# Substitutions in a nanobody against the Shigella alpha-fimbriae chaperone

Target, the Shigella alpha-fimbriae chaperone protein (possibly a single domain): MQLTVSLIWGIVVSVPPQQPIAKLEVNAAQKLVNAGNQRLKILTIAYCKNNSKENCKIQTVNKNIFPGQERNLESISGYDKIVVKYNNWITKDNGEFELAVH

Starting nanobody: QVQLVESGGGLVQAGGSLRLSCAASGSISNIYLMGWYRQAPGKQREVVATSDNDGSTYYADSVKGRFTISRDNDKNTVDLQMNNLKPEDTADYYCRADPLDRRGNPLDYWGQGTQVTVSS

Computed backbone of the complex, before any changes:
């Protein structure tokens, strides 16, 4: 367990290490948000109708999304969800998130 | 299909240098990641260094400051310059290249490996 040490009023304060969290969300403004603490590379975004993986519109992105960063989505009119495929900068693993859009 | 061909491995004394090269053959595009991994006997394969499509580089802590990755997008090659080699760097080194297919699915291709042996 790594401890992050912070100085407050001349006193050393130990905090527990941050857990790695890869998390994407769609916010109220309908932007893609990195809500975790891991740098991710967004590979593709598939825009899909409910519970269907067929005939999704595929957007190739190939751009990083840093923790807290927002990225605009293409027009979501007529779609109910997106499937975001990504690569993790540290682990180099690929993953995906299925996210509702409205 | 894509094939990755590594070269440059061999035997070197501690403190020495080697340069590994990897070339991707075949018609490939949209490669978002190229890199080098290694596997020592009895250990799991581990990342050594990667270069993504925007020029960002990643290095394992054990090689930072000693190894340098470089990528030539025109030739689809990735090289690893290894300086100040240590016996702990002894391993099989594997090239990796990750394109997206025409449907947007990530793929990963691996080379056959090249042996690096660092004698004390």
């Amino acid at each position: 367990m790594q401890l992050t040490v912070s100085l407050i009023w001349g006193i050393v304060v130990s905090v527990p290490p941050q857990q790695p969290i890869a998390k994407l969300e769609v916010n109220a403004a309908q932007k893609l948000v990195n809500a975790g603490n891991q740098r991710l590379k967004i590979l593709t975004i598939a825009y899909c109708k409910n519970n269907s993986k067929e005939n999704c519109k595929i957007q190739t992105v190939n751009k990083n999304i840093f923790p807290g960063q927002e990225r605009n989505l293409e027009s979501i009119s007529g779609y109910d969800k997106i499937v975001v495929k990504y690569n993790n900068w540290i682990t180099k693993d690929n993953g995906e998130f299925e996210l509702a859009v409205h | 299909q894509v094939q990755l061909v590594e070269s440059g491995g061999g035997l070197v004394q501690a403190g020495g240098s080697l340069r590994l090269s990897c070339a991707a053959s075949g018609s490939i595009s949209n490669i978002y990641l190229m890199g080098w991994y290694r596997q020592a006997p009895g250990k799991q394969r581990e990342v050594v260094a990667t270069s993504d499509n925007d020029g960002s580089t990643y290095y394992a802590d054990s090689v930072k400051g000693r190894f340098t990755i470089s990528r030539d997008n025109d030739k689809n090659t990735v090289d690893l310059q290894m300086n100040n080699l240590k016996p702990e760097d002894t391993a099989d080194y594997y090239c990796r290249a990750d394109p997206l297919d025409r449907r947007g699915n990530p793929l990963d291709y691996w080379g056959q490996g090249t042996q690096v042996t660092v004698s004390s």

The site lies mostly on the target's β-strands. It includes basic residues (Arg39, Lys41, Lys85, Lys92), neutral polar residues (Thr44, Thr60, Asn62, Asn64, Asn87, Asn94) and hydrophobic residues (Leu43, Ile58, Trp89, Ile90). Of these, Arg39, Trp89 and Ile90 sit in loops.

All structures and changes in binding described here are computed, not measured. Numbering is sequential along each chain and follows no antibody scheme. Each step alters the parent, the best design so far, and is compared with it. Residues belong to the nanobody unless identified as the target's.

1. Y58L, in CDR2, gives a predicted gain. The starting design cannot be placed reliably on the target, whereas the variant docks with Leu58 against target Trp89 and Ile90. A compact aliphatic side chain may fit this hydrophobic patch better than tyrosine does. The variant becomes the parent.

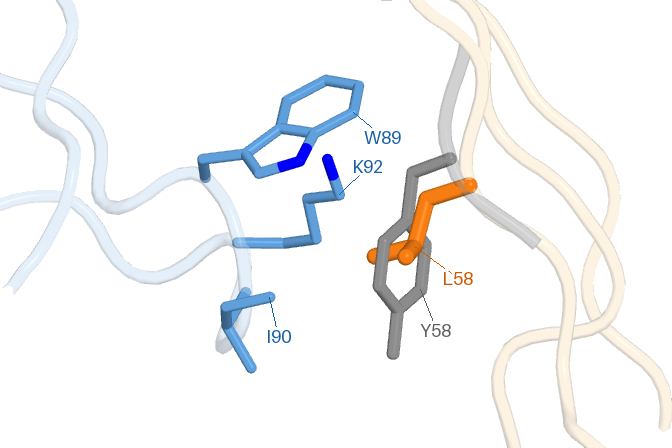
Y58L beside target Trp89, Ile90 and Lys92, with the old side chain gray, the new one orange and target residues blue. Each close-up shows one of several predicted models, with close polar atoms joined by dashes; the text counts only contacts that most of the models share.

2. G104V, in CDR3, gives a large predicted loss. Gly104 only grazes target Thr44 and Lys85, yet with valine the docking becomes uncertain. The position may lack room for a side chain, or need a backbone conformation that favors glycine. The parent is kept.

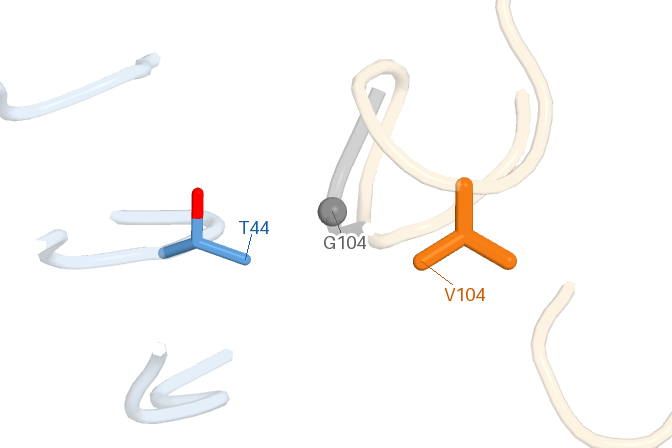
G104V overlaid on the parent's pose, near target Thr44.

3. With G104Q, computed binding goes down sharply. Glutamine could in principle hydrogen-bond to target Thr44, but no reliable complex emerges. Since a flexible polar residue fares as poorly as valine, hydrophobicity alone is an unlikely cause. Gly104 stays.

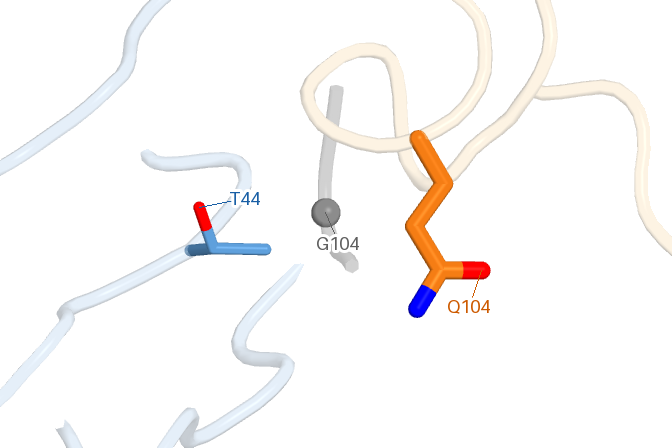
G104Q overlaid on the parent's pose, near target Thr44.

4. T50S/G104A/N105D is predicted to bind much more weakly and is discarded. In the parent, Thr50 of CDR2 lies against target Lys92 and hydrogen-bonds to it, while Asn105 of CDR3 hydrogen-bonds to target Lys85. Serine and aspartate could form similar bonds, but the variant's placement is uncertain. Losing Gly104 is a plausible cause, although the substitutions cannot be separated.

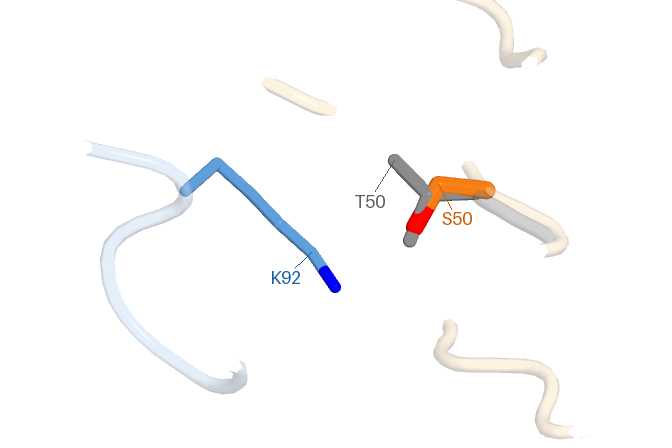
T50S overlaid on the parent's pose, near target Lys92.

5. G104T brings a large predicted loss and is dropped. Threonine resembles valine in shape and adds a hydroxyl suited to polar neighbors such as target Thr44, yet it too leaves the complex unresolved. Its branched side chain may crowd or strain the loop.

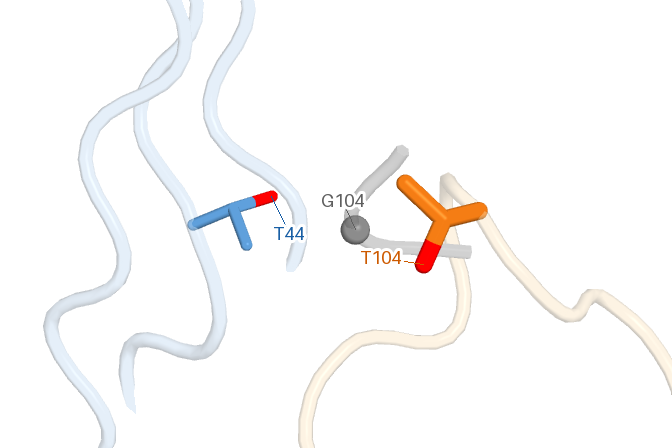
G104T overlaid on the parent's pose, near target Thr44.

6. N105V/P106E/L107Y, all in CDR3, is predicted to bind far worse. Valine cannot make the side-chain hydrogen bond from Asn105 to target Lys85, and glutamate puts a charge where Pro106 rests against target Leu43 and Asn94. Leu107 has no consistent target contact. The variant does not dock reliably, and no single substitution can be blamed. The parent stands.

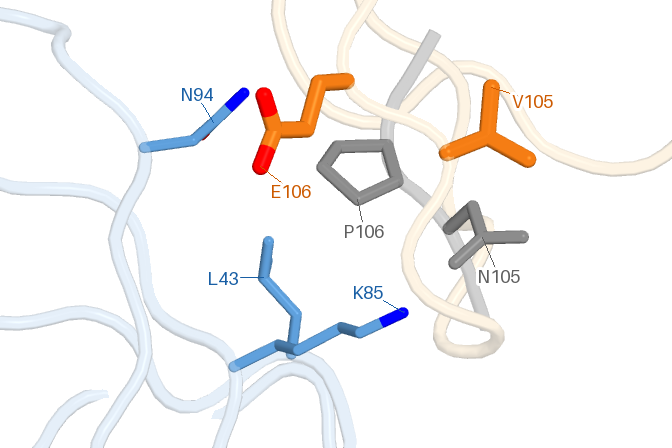
P106E and N105V overlaid on the parent's pose, near target Leu43, Lys85 and Asn94.

7. With L33W, in CDR1, computed binding goes down steeply. Leu33 lies against target Lys92, whose long aliphatic stem offers a nonpolar surface. The tryptophan variant has no dependable placement, perhaps because the indole is too bulky. Leu33 is retained.

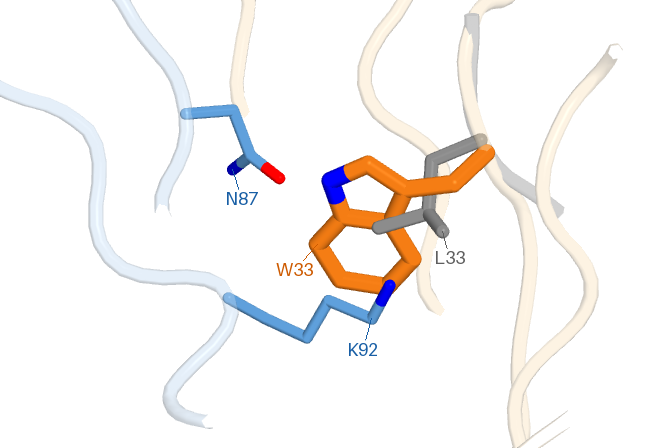
L33W beside target Asn87 and Lys92.

8. G104M is predicted to bind much more weakly and is set aside. The light contact with target Thr44 and Lys85 gives way to uncertain docking. Branched, unbranched, polar and nonpolar replacements all fare poorly, suggesting a need for glycine's small size or backbone freedom.

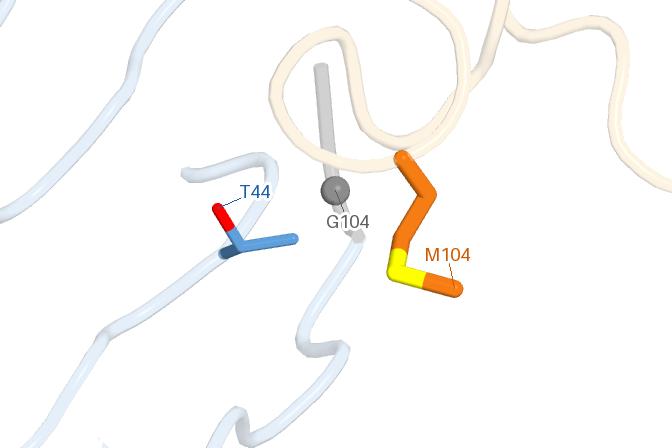
G104M overlaid on the parent's pose, near target Thr44.

9. Y32V, in CDR1, produces a large predicted loss. Tyr32 spreads across target Lys41, Leu43 and Asn87 and hydrogen-bonds to target Asn94. Valine is probably too short to cover this surface, and the variant finds no convincing binding position. The parent is unchanged.

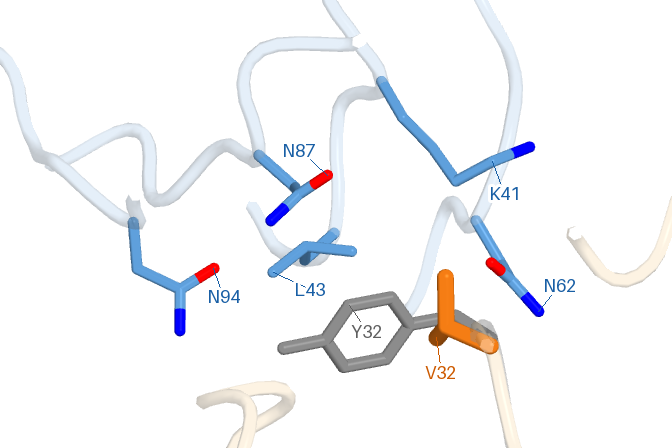
Y32V overlaid on the parent's pose, near target Lys41, Leu43, Asn62, Asn87 and Asn94.

10. R96L, at the base of CDR3, is predicted to bind far worse and is rejected. Arg96 merely brushes target Lys92, so the contacts do not explain why docking becomes unreliable with leucine. The arginine may help to shape the loop.

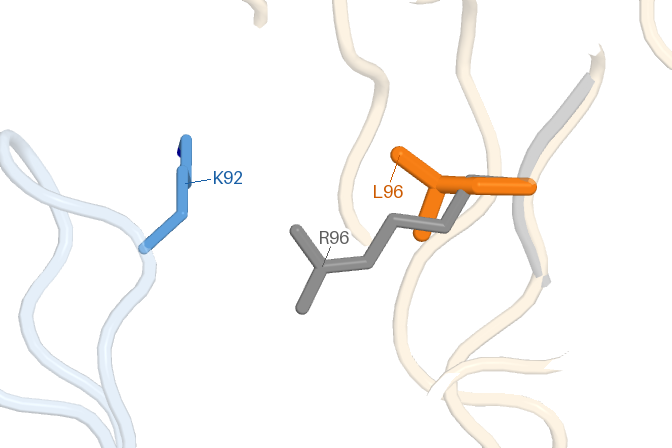
R96L overlaid on the parent's pose, near target Lys92.

11. For D52V/G104S/P106Y, computed binding goes down sharply. Asp52 of CDR2 forms salt bridges with target Arg39 and Lys41 and touches target Trp89. The variant removes that charge, replaces Gly104 and puts a large ring where Pro106 meets target Leu43 and Asn94. Any of these could account for its uncertain placement, and none is kept.

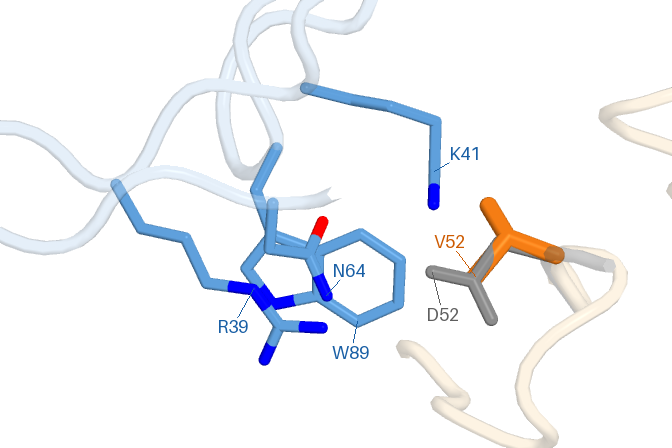
D52V overlaid on the parent's pose, near target Arg39, Lys41, Asn64 and Trp89.

12. L58F gives a predicted loss. Leucine sits against target Trp89 and Ile90, whereas phenylalanine, like the original tyrosine, leaves the docking in doubt. This points to the ring, rather than tyrosine's hydroxyl, as the poor fit. Leu58 stays.

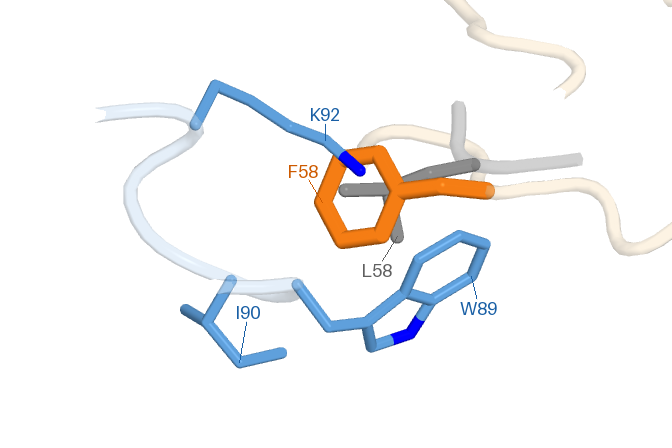
L58F beside target Trp89, Ile90 and Lys92.

13. Y32F is predicted to bind more tightly and is carried forward. The ring still meets target Leu43 and Asn87, but gives up its contact with target Lys41 and the hydrogen bond to target Asn94. Elsewhere, hydrogen bonds appear from Asn30 to target Asn62 and from the Gly104 backbone to target Thr44. Taken with Y32V, this suggests that the ring is the useful part, and that removing the hydroxyl lets the loops settle more favorably.

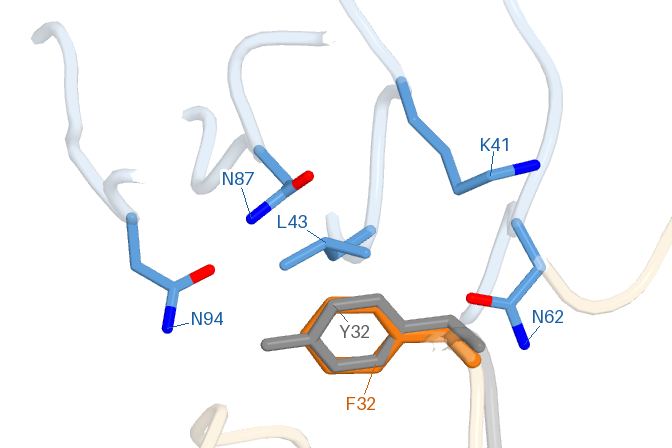
Y32F beside target Lys41, Leu43, Asn62, Asn87 and Asn94.

14. With N53D, in CDR2, computed binding goes up. The hydrogen bond to target Lys41 becomes a salt bridge, and Asp53 also hydrogen-bonds to target Asn62. Asn30 loses its bond to that residue, and Asp52 no longer nestles against target Lys41 and Trp89, while Asp108 gains a hydrogen bond to target Asn94. Adding negative charge beside a lysine, with little change in shape, is the likely benefit. This is the new parent.

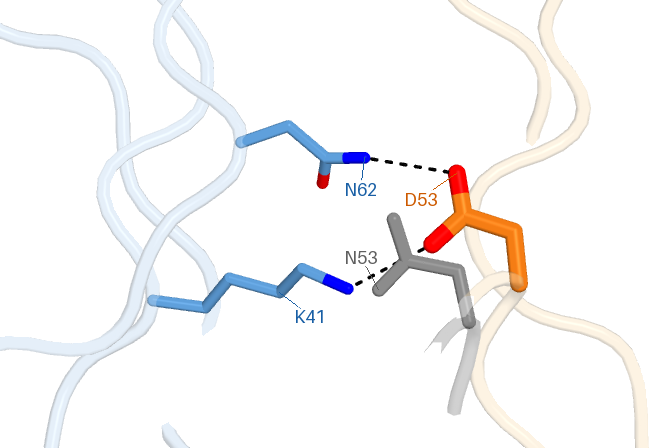
N53D beside target Lys41 and Asn62.

15. P99L/L100I/P106V, in CDR3, is predicted to bind better and becomes the parent. Position 99 makes no lasting target contact before or after. Ile100 keeps the contact with target Leu43 and adds target Thr60 and Asn62, while Val106 keeps target Leu43 and Asn94 and adds target Lys85. Elsewhere, Phe32 reaches target Lys41, and Asp54 gains a salt bridge to target Arg39 and a hydrogen bond to target Asn64. The hydrogen bonds from Gly104, Asn105 and Asp108 are lost. The β-branched side chains may cover the strands better, but the credit belongs to the set.

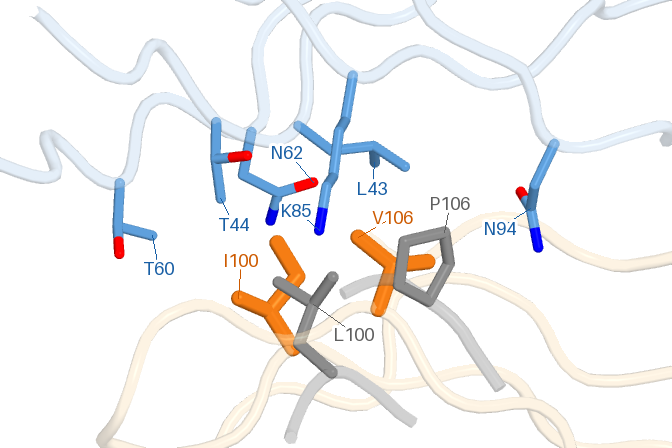
P106V and L100I beside target Leu43, Thr44, Thr60, Asn62, Lys85 and Asn94.

16. F32Y is predicted to bind more weakly. Both rings touch target Lys41, Leu43 and Asn87, so the contacts differ only elsewhere. Leu58 gains contact with target Ile90, but Val106 parts from target Lys85, and the parent's hydrogen bonds from Arg96 to the target Lys92 backbone and from Asp98 to target Asn94 disappear. The hydroxyl seems to disturb the seating of CDR3, and Phe32 is retained.

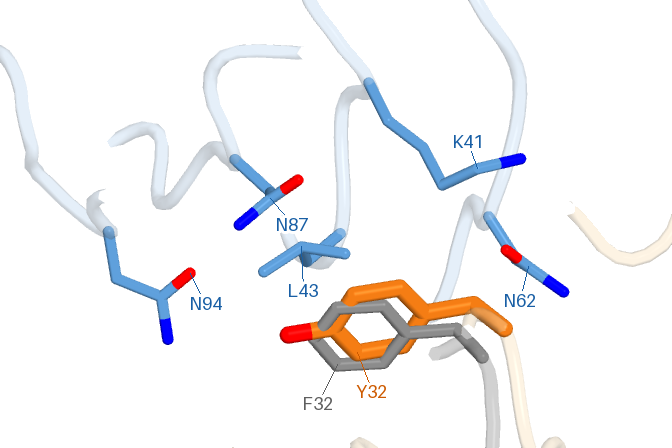
F32Y beside target Lys41, Leu43, Asn62, Asn87 and Asn94.

17. V106M causes a large predicted loss. Valine fits among target Leu43, Lys85 and Asn94, whereas the methionine variant cannot be positioned with confidence. Since proline and valine are both accommodated, the space probably favors a compact residue. Val106 stays.

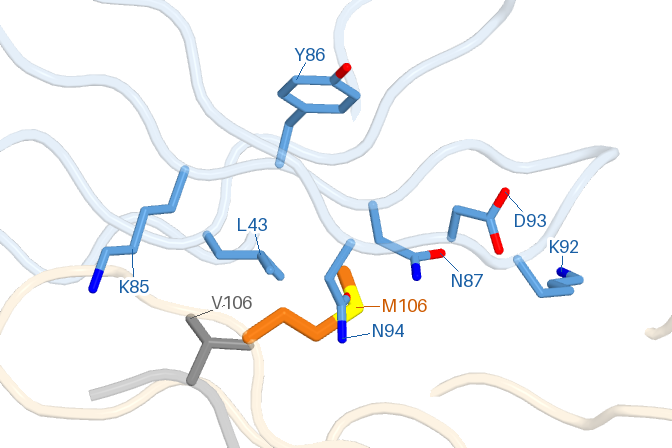
V106M overlaid on the parent's pose, near target residues including Leu43, Lys85 and Asn94.

18. With L58S, computed binding goes down. In the current parent, Leu58 touches target Trp89 and Lys92. Serine reaches only the tryptophan, and Leu33 also loses contact with target Lys92. A small polar side chain appears to underfill this patch, and the parent is kept.

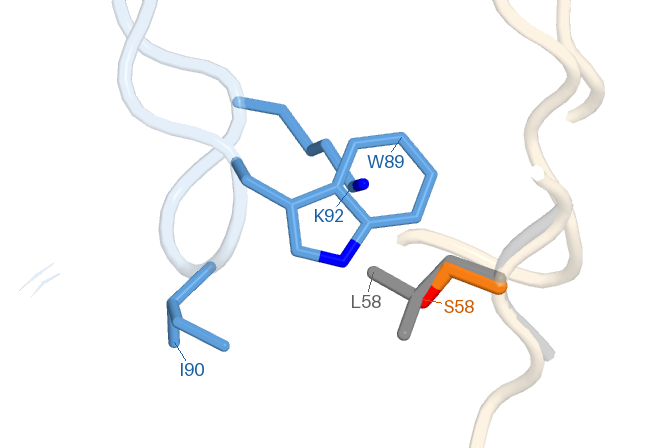
L58S beside target Trp89, Ile90 and Lys92.

The best design is that of step 15, carrying Y32F/N53D/Y58L/P99L/L100I/P106V. It is predicted to bind far better than the starting nanobody, and its interface is modelled with confidence.

Final nanobody: QVQLVESGGGLVQAGGSLRLSCAASGSISNIFLMGWYRQAPGKQREVVATSDDDGSTLYADSVKGRFTISRDNDKNTVDLQMNNLKPEDTADYYCRADLIDRRGNVLDYWGQGTQVTVSS

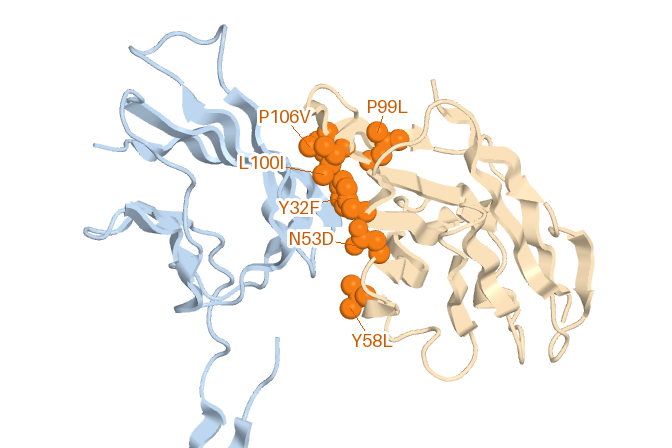
The final complex, with the target pale blue, the nanobody pale orange and side chains that differ from the start as orange spheres.

For this target, the predictions favor hydrophobic cover over target Leu43, supplied by a ring without a hydroxyl at position 32 and compact aliphatic residues at 100 and 106, although the latter pair is introduced only as part of a set. They also favor an acidic CDR2, with Asp52 and Asp53 facing target Lys41 and Asp54 facing target Arg39. A medium-sized aliphatic residue suits position 58, against target Trp89 and Lys92. Leu33, Thr50 and Arg96 gather around the same lysine, while Ser56 and Asp98 hydrogen-bond to target Arg39 and Asn94, respectively.

The predictions argue against aromatic or small polar residues at 58, valine at 32, tryptophan at 33 and a long side chain at 106. They also favor keeping Gly104 and Arg96, where replacement causes large predicted losses even when the original residue makes only slight contact with the target.